The target is a transmembrane protein from the Rhizobium/Agrobacterium group, possibly one domain of it: MLSPRNHSRQTDTPMDPSIAPASRAAAVTPNDTAIVGARALYIGTAGDVAIAPRRDMDPVIFKSVPAGTILPVHAAIVALTGTTASNIIALF

The starting binder is a nanobody, numbered sequentially along its chain: EVQLVESGGGLVQPGRSLTLSCAASGFSVSNTRGGWYRQAPGKQRELVAAIYPRSTYYADSVKGRFTISRDNAKNSIYLQMNSLRPEDTALYYCAASDSRRVKSYWGQGTQVTVSS

Predicted structure:
Amino acid sequence: MLSPRNHSRQTDTPMDPSIAPASRAAAVTPNDTAIVGARALYIGTAGDVAIAPRRDMDPVIFKSVPAGTILPVHAAIVALTGTTASNIIALF
Amino acid sequence: EVQLVESGGGLVQPGRSLTLSCAASGFSVSNTRGGWYRQAPGKQRELVAAIYPRSTYYADSVKGRFTISRDNAKNSIYLQMNSLRPEDTALYYCAASDSRRVKSYWGQGTQVTVSS
């Protein structure tokens, strides 16, 4: 919910957080143990991206991700092992 | 301290097999994220196989021919390479992570050459 005081008739329905634009962004250095906690990732240079959606899950490798792609996957970890893409930006 | 030592490389004929070994010391491989990478001359390093606590991954070019595994008793990660082809020729590196130190380690590399 964006604001509890929103009284406009055109905006009475709260924005669904699952489709809201990102409000923060930060560069990612892939790491097998460091937590990122992103809602999505932007991939600046093409390659494979290994993503653990939760800290205790095995990463899934998204192969051959094109440059400019946004991966709409929660990324607790962007693993070093299995990631060959670069210029990765976490979206929050 | 922490060390990864690769072995098992060599010169073999096409169609033959090799087993690469990666012995770890200073941390346990039982819950590590690890893998084998390779780099041929003039090419970028590529992931060949990854082993995670509950799953494995293989590059398309090696699927069905290579198998990654771990042996907790020997604290080692292995790459069984069957049906070797000339395009498998590369320097093979082991990598593994120690979650307690938030750090990844690399071995020195072992050469695999597949030639008639």

Every structure and binding outcome here is a computer prediction, not a measurement.

We begin with S99G, in the binder's CDR3, and it is predicted to be harmless. Serine only grazes the target's T33, and glycine does the same, so there seems to be little to lose. The starting design remains the current lead.

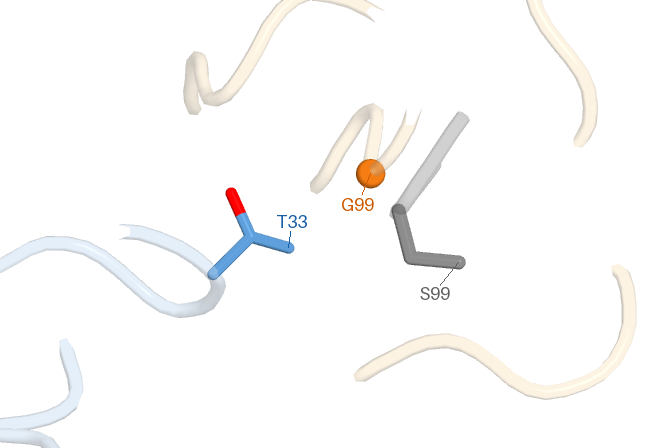
S99G beside target T33, with the old side chain in gray, the new one in orange and target residues in blue. These views use one predicted model apiece and draw its polar contacts as dashes; the description keeps to bonds found in a majority of the models.

Next comes R33S, in CDR1, and the predicted effect is neutral. The arginine hydrogen-bonds to the backbone of target D32 and M57 and rests against D32 and P59. Serine keeps only the bond to D32, but the nanobody docks differently, which may offset the losses. We keep the arginine.

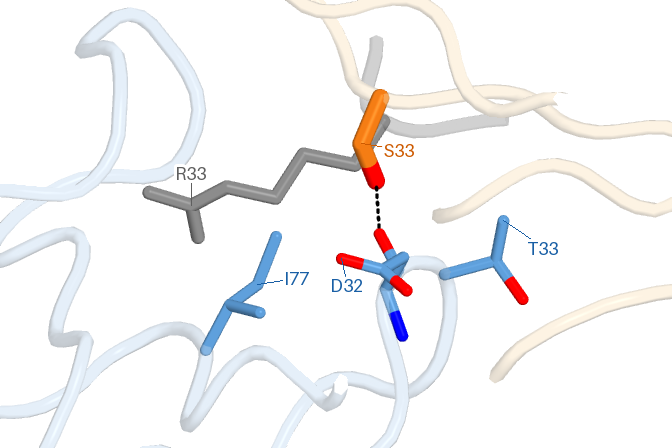
R33S with target D32, T33 and I77, the old binder laid onto the new pose.

In CDR2, P53L is predicted to be very harmful. The proline hardly meets target D58, yet with leucine the nanobody finds no reliable binding position. Lost contacts can't explain that; perhaps proline's rigid ring holds the loop in shape.

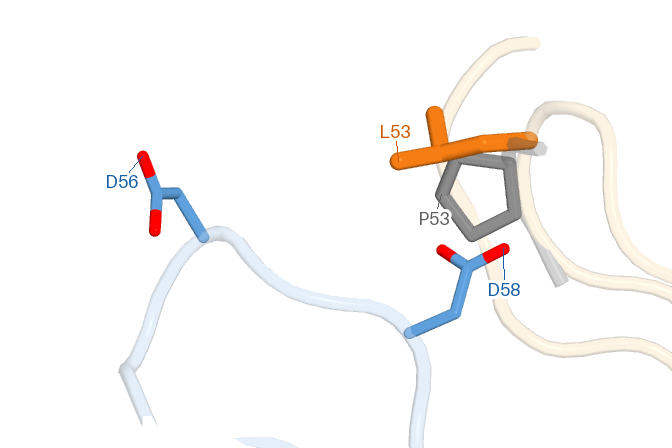
P53L laid onto the earlier design's pose, near target D56 and D58.

The double mutation S97R/S99D also comes out as very harmful in the prediction. In the current lead, S97 sits against target D32 and hydrogen-bonds to it, while S99 just brushes target T33. The variant has no dependable docking to inspect, and we can't divide the blame from this pair alone.

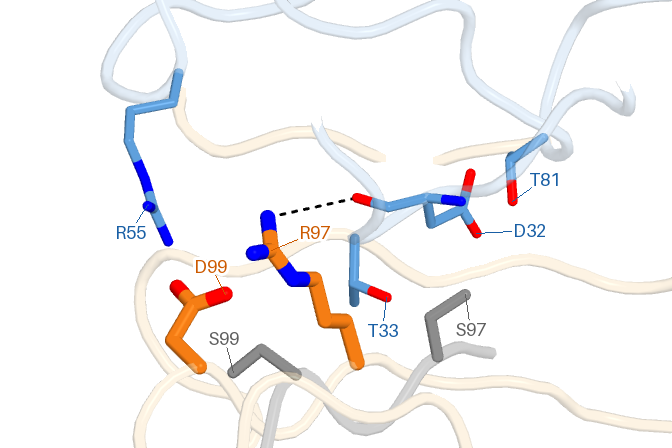
S97R/S99D with target D32, T33, R55 and T81.

With P53K, the prediction is strongly harmful. Lysine might seem a good partner for the acidic target D58 nearby, but no convincing complex forms. A hydrophobic and a charged replacement have now failed alike, which suggests that the loop depends on the proline itself.

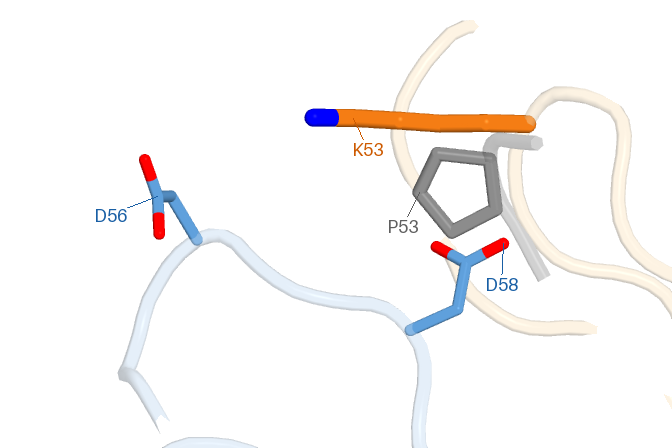
P53K laid onto the earlier design's pose, near target D56 and D58.

Now take Y52F/S104R, which is predicted to be helpful. At binder position 52, in CDR2, removing the hydroxyl costs a hydrogen bond to the backbone of target T81, but the ring still lies against D58, P59 and T81. At 104, in CDR3, arginine keeps serine's contact with target L80 and adds a salt bridge to D32 and a hydrogen bond to T81. Meanwhile, the binder's framework lets go: its Y37 and L47 leave target G82, and its D60 loses a salt bridge to target K63. We can't credit either mutation separately here, and both go into the current lead.

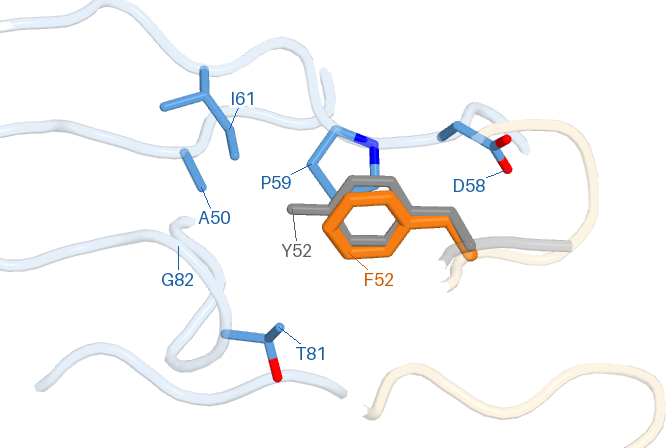
Y52F among target residues including D58, P59 and T81.

S55N, in CDR2, is predicted to do harm. Serine hydrogen-bonds to target D58 through both backbone and side chain. Asparagine keeps both bonds and adds packing, and the binder's Y57 gains a bond to target D48. The contacts look richer, so they don't account for the decline.

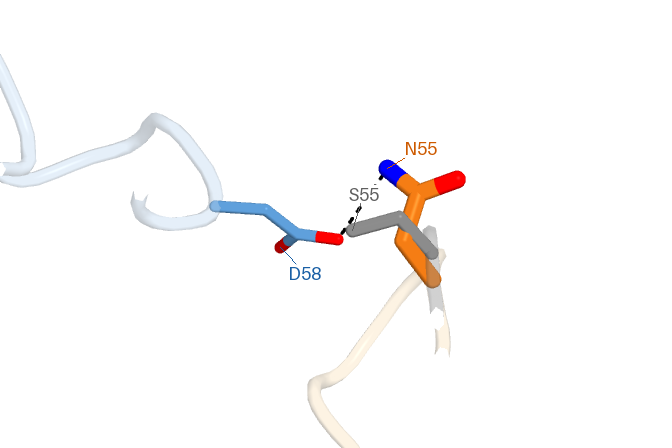
S55N beside target D58.

For R54Y/S55M, the predicted harm is large. In the current lead, R54 hydrogen-bonds to the backbone of target D56, and both binder residues bond to target D58. With tyrosine and methionine, the nanobody can't be placed with any confidence. This acidic loop plausibly needs the polar partners that the pair takes away.

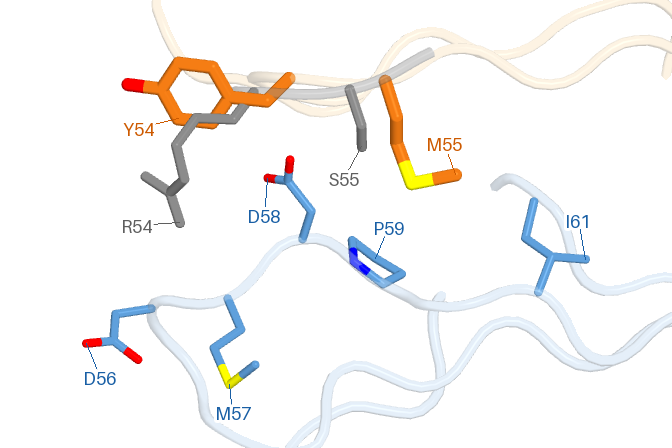
R54Y/S55M with target D56, M57, D58, P59 and I61.

Back in CDR3, V102G is predicted to be very helpful. Valine only skims target N31, T33 and A34, and glycine only skims T33, so the contacts offer little explanation. Removing a branched side chain may let the loop settle more comfortably against the target. This variant becomes the current lead.

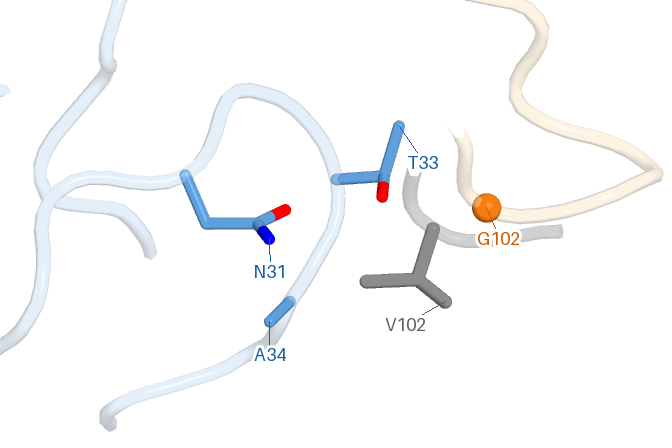
V102G near target N31, T33 and A34.

On that background, R33Y is a helpful mutation in the prediction. Arginine's hydrogen bonds to the target backbone, here at D32, R55 and M57, disappear. Tyrosine keeps the packing on target D32 and P59 and extends it to A79, so a broad ring may suit this partly hydrophobic patch. Elsewhere, the backbone of binder G102 gains a bond to target N31, while binder R104 loses its links to target D32 and T81. We carry Y33 forward.

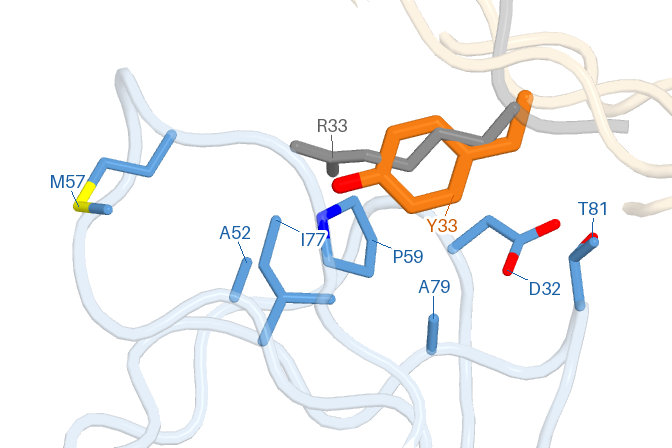
R33Y among target residues including D32, M57, P59 and A79.

R104S restores the original serine and is predicted to be harmful. Arginine lies against target L80, whereas serine scarcely reaches L80 or D32, and the binder's S97 loses its hydrogen bond to target D32. So the arginine appears to contribute even without its salt bridge, and it stays.

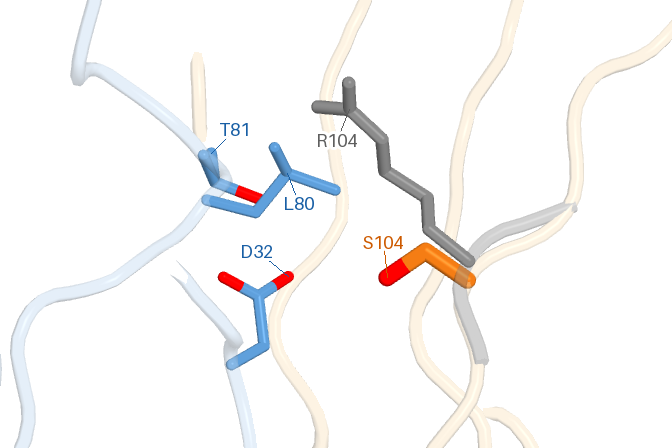
R104S with target D32, L80 and T81.

The variant F52M/S99L is predicted to be severely harmful. Methionine keeps phenylalanine's contacts with target D58 and P59 but loses T81. Leucine, like the serine before it, makes only a glancing contact with target T33. Losing the flat ring is a plausible cause, though neither mutation is tested alone.

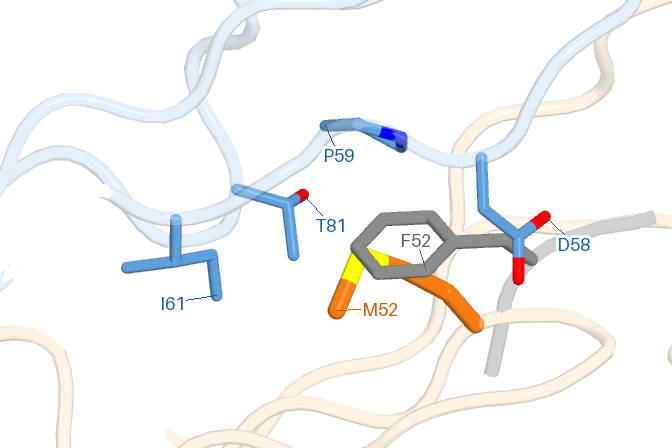
F52M with target D58, P59, I61 and T81.

What about R104Y? It is predicted to be harmful. Tyrosine retains the contact with target L80, adds packing against D32 and hydrogen-bonds to T81, while binder G102 loses its bond to target N31. That mix of gains and losses doesn't clearly explain the result.

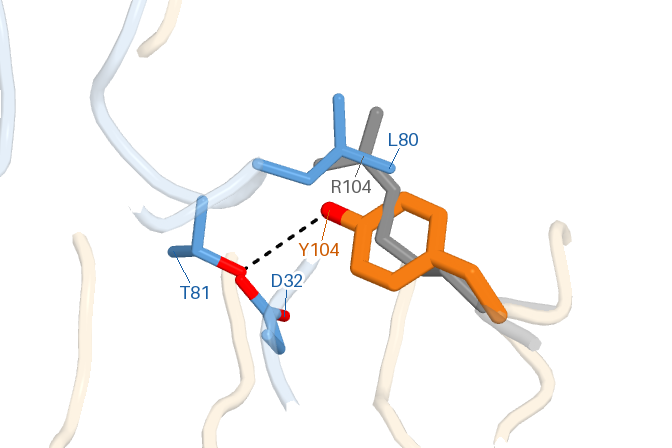
R104Y with target D32, L80 and T81.

Turning to CDR1, we find Y33Q predicted to be highly harmful. Glutamine still touches target D32 and adds a hydrogen bond to its backbone, but it gives up tyrosine's contacts with P59 and A79. In this pose, covering those nonpolar residues seems to be worth more than the extra bond.

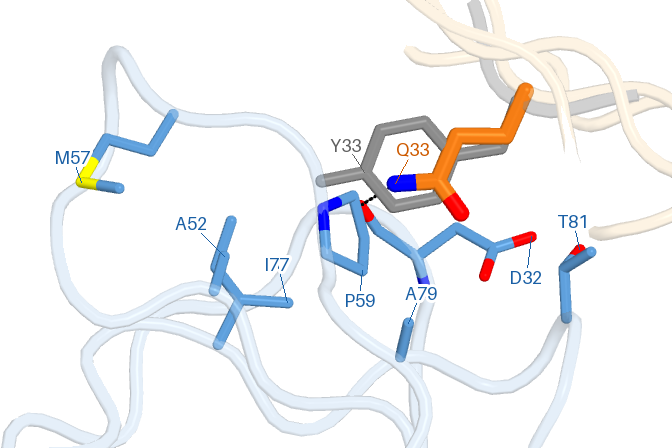
Y33Q among target residues including D32, P59 and A79.

S99D, this time on its own, is predicted to be harmless. Aspartate, like serine, stays at the fringe of target T33. The bond from binder G102 to target N31 disappears at no evident cost, which argues against its being essential. With nothing gained, the current lead keeps S99.

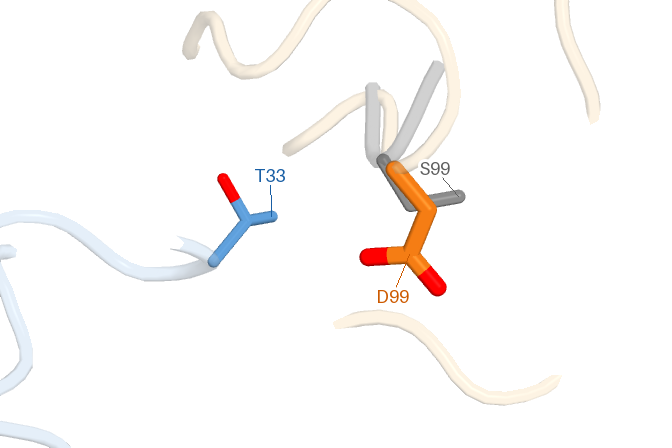
S99D beside target T33.

Pairing a CDR2 mutation with one in CDR3, A50S/S97N is predicted to do a great deal of harm. Binder position 50 stays marginal, brushing target T81 and now G82. Asparagine at 97 still leans on target D32 but lacks serine's hydrogen bond. The nanobody shifts, and its Y57 and G102 lose their bonds to target K63 and N31, respectively. The missing bond to D32 is a reasonable suspect, but A50S may contribute.

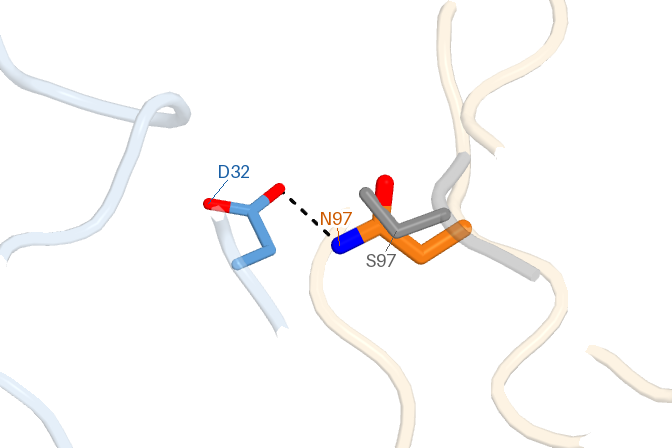
S97N beside target D32.

The prediction for R54T/R104N is very harmful as well. Threonine hydrogen-bonds to target D58, but arginine's salt bridge there is gone, as is its bond to the D56 backbone. Asparagine at 104 keeps contact with target L80 and both touches and bonds to D32. The binder's Y33 picks up target T81, while its S97 and G102 lose their hydrogen bonds. Removing two positive charges near an acidic surface may be the trouble, though we can't separate the two mutations.

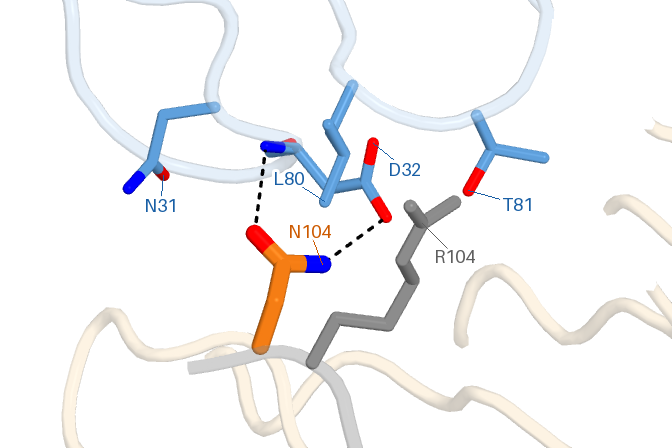
R104N with target N31, D32, L80 and T81.

Taken alone, S97R is predicted to be strongly harmful. Arginine presses against target D32 and T33, but it loses serine's hydrogen bond to D32 and forms no salt bridge in return. Again, binder Y33 gains target T81 and binder G102 loses its bond. The likely lesson is geometric: a short hydroxyl is well placed for this aspartate, and a long side chain is not, despite the opposite charge. This also makes S97R the likelier culprit in S97R/S99D, although the background differs.

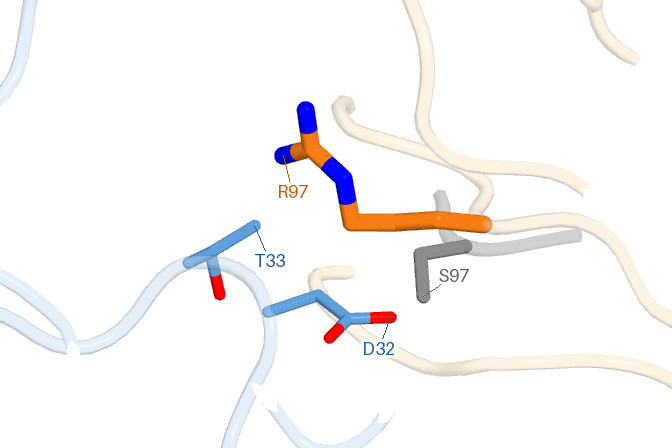
S97R beside target D32 and T33.

Then there is Y33H, predicted to be harmful. Histidine keeps the packing against target D32 and P59, hydrogen-bonds to D32 and touches T81, but loses A79. It costs less than glutamine does, which fits a preference for a ring here, ideally the larger one.

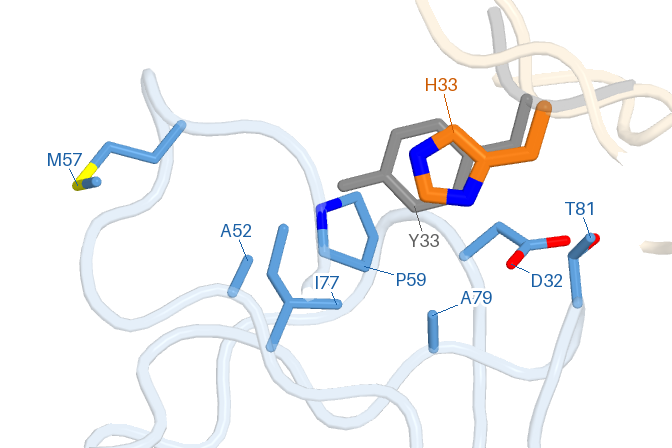
Y33H among target residues including D32, P59, A79 and T81.

The best design overall therefore carries R33Y/Y52F/V102G/S104R. It is predicted to bind far better than the starting nanobody, and its interface is modelled with confidence.

Here is its sequence: EVQLVESGGGLVQPGRSLTLSCAASGFSVSNTYGGWYRQAPGKQRELVAAIFPRSTYYADSVKGRFTISRDNAKNSIYLQMNSLRPEDTALYYCAASDSRRGKRYWGQGTQVTVSS

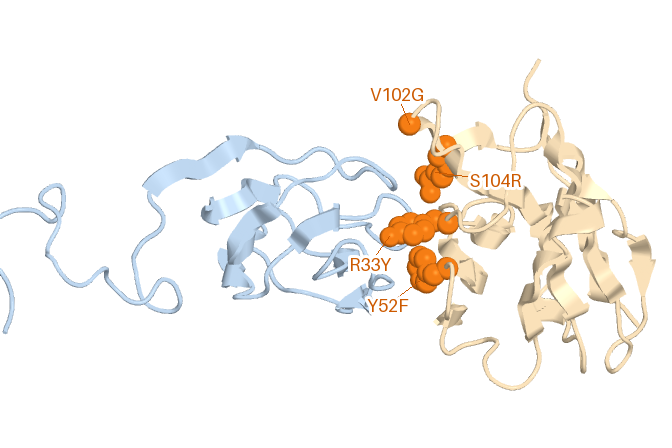
The whole final complex, with the target in pale blue, the binder in pale orange and the side chains that differ from the start as orange spheres.

So what does this target want from a binder? The predictions favor aromatic rings around its P59, flanked by well-placed polar partners for its D32 and D58. The rings are the binder's Y33, which also covers target D32 and A79, and its F52, which also covers target D58 and T81. For target D58, they favor the positive charge of binder R54 and the small hydroxyl of S55, with P53 kept alongside. For target D32, they favor another small hydroxyl, binder S97.

Further along the binder's CDR3, glycine is preferred to valine at 102, and arginine to serine or tyrosine at 104, against target L80. Binder position 99 tolerates glycine or aspartate. The binder's Y57 also supports the interface, at target I61 and K63, though no variant tests it.

The predictions argue against replacing the binder's P53, enlarging its serines at 55 and 97, or trading its Y33 for glutamine or histidine. They also warn against judging a mutation by its new hydrogen bonds, because several variants gain one and are still predicted to bind less well.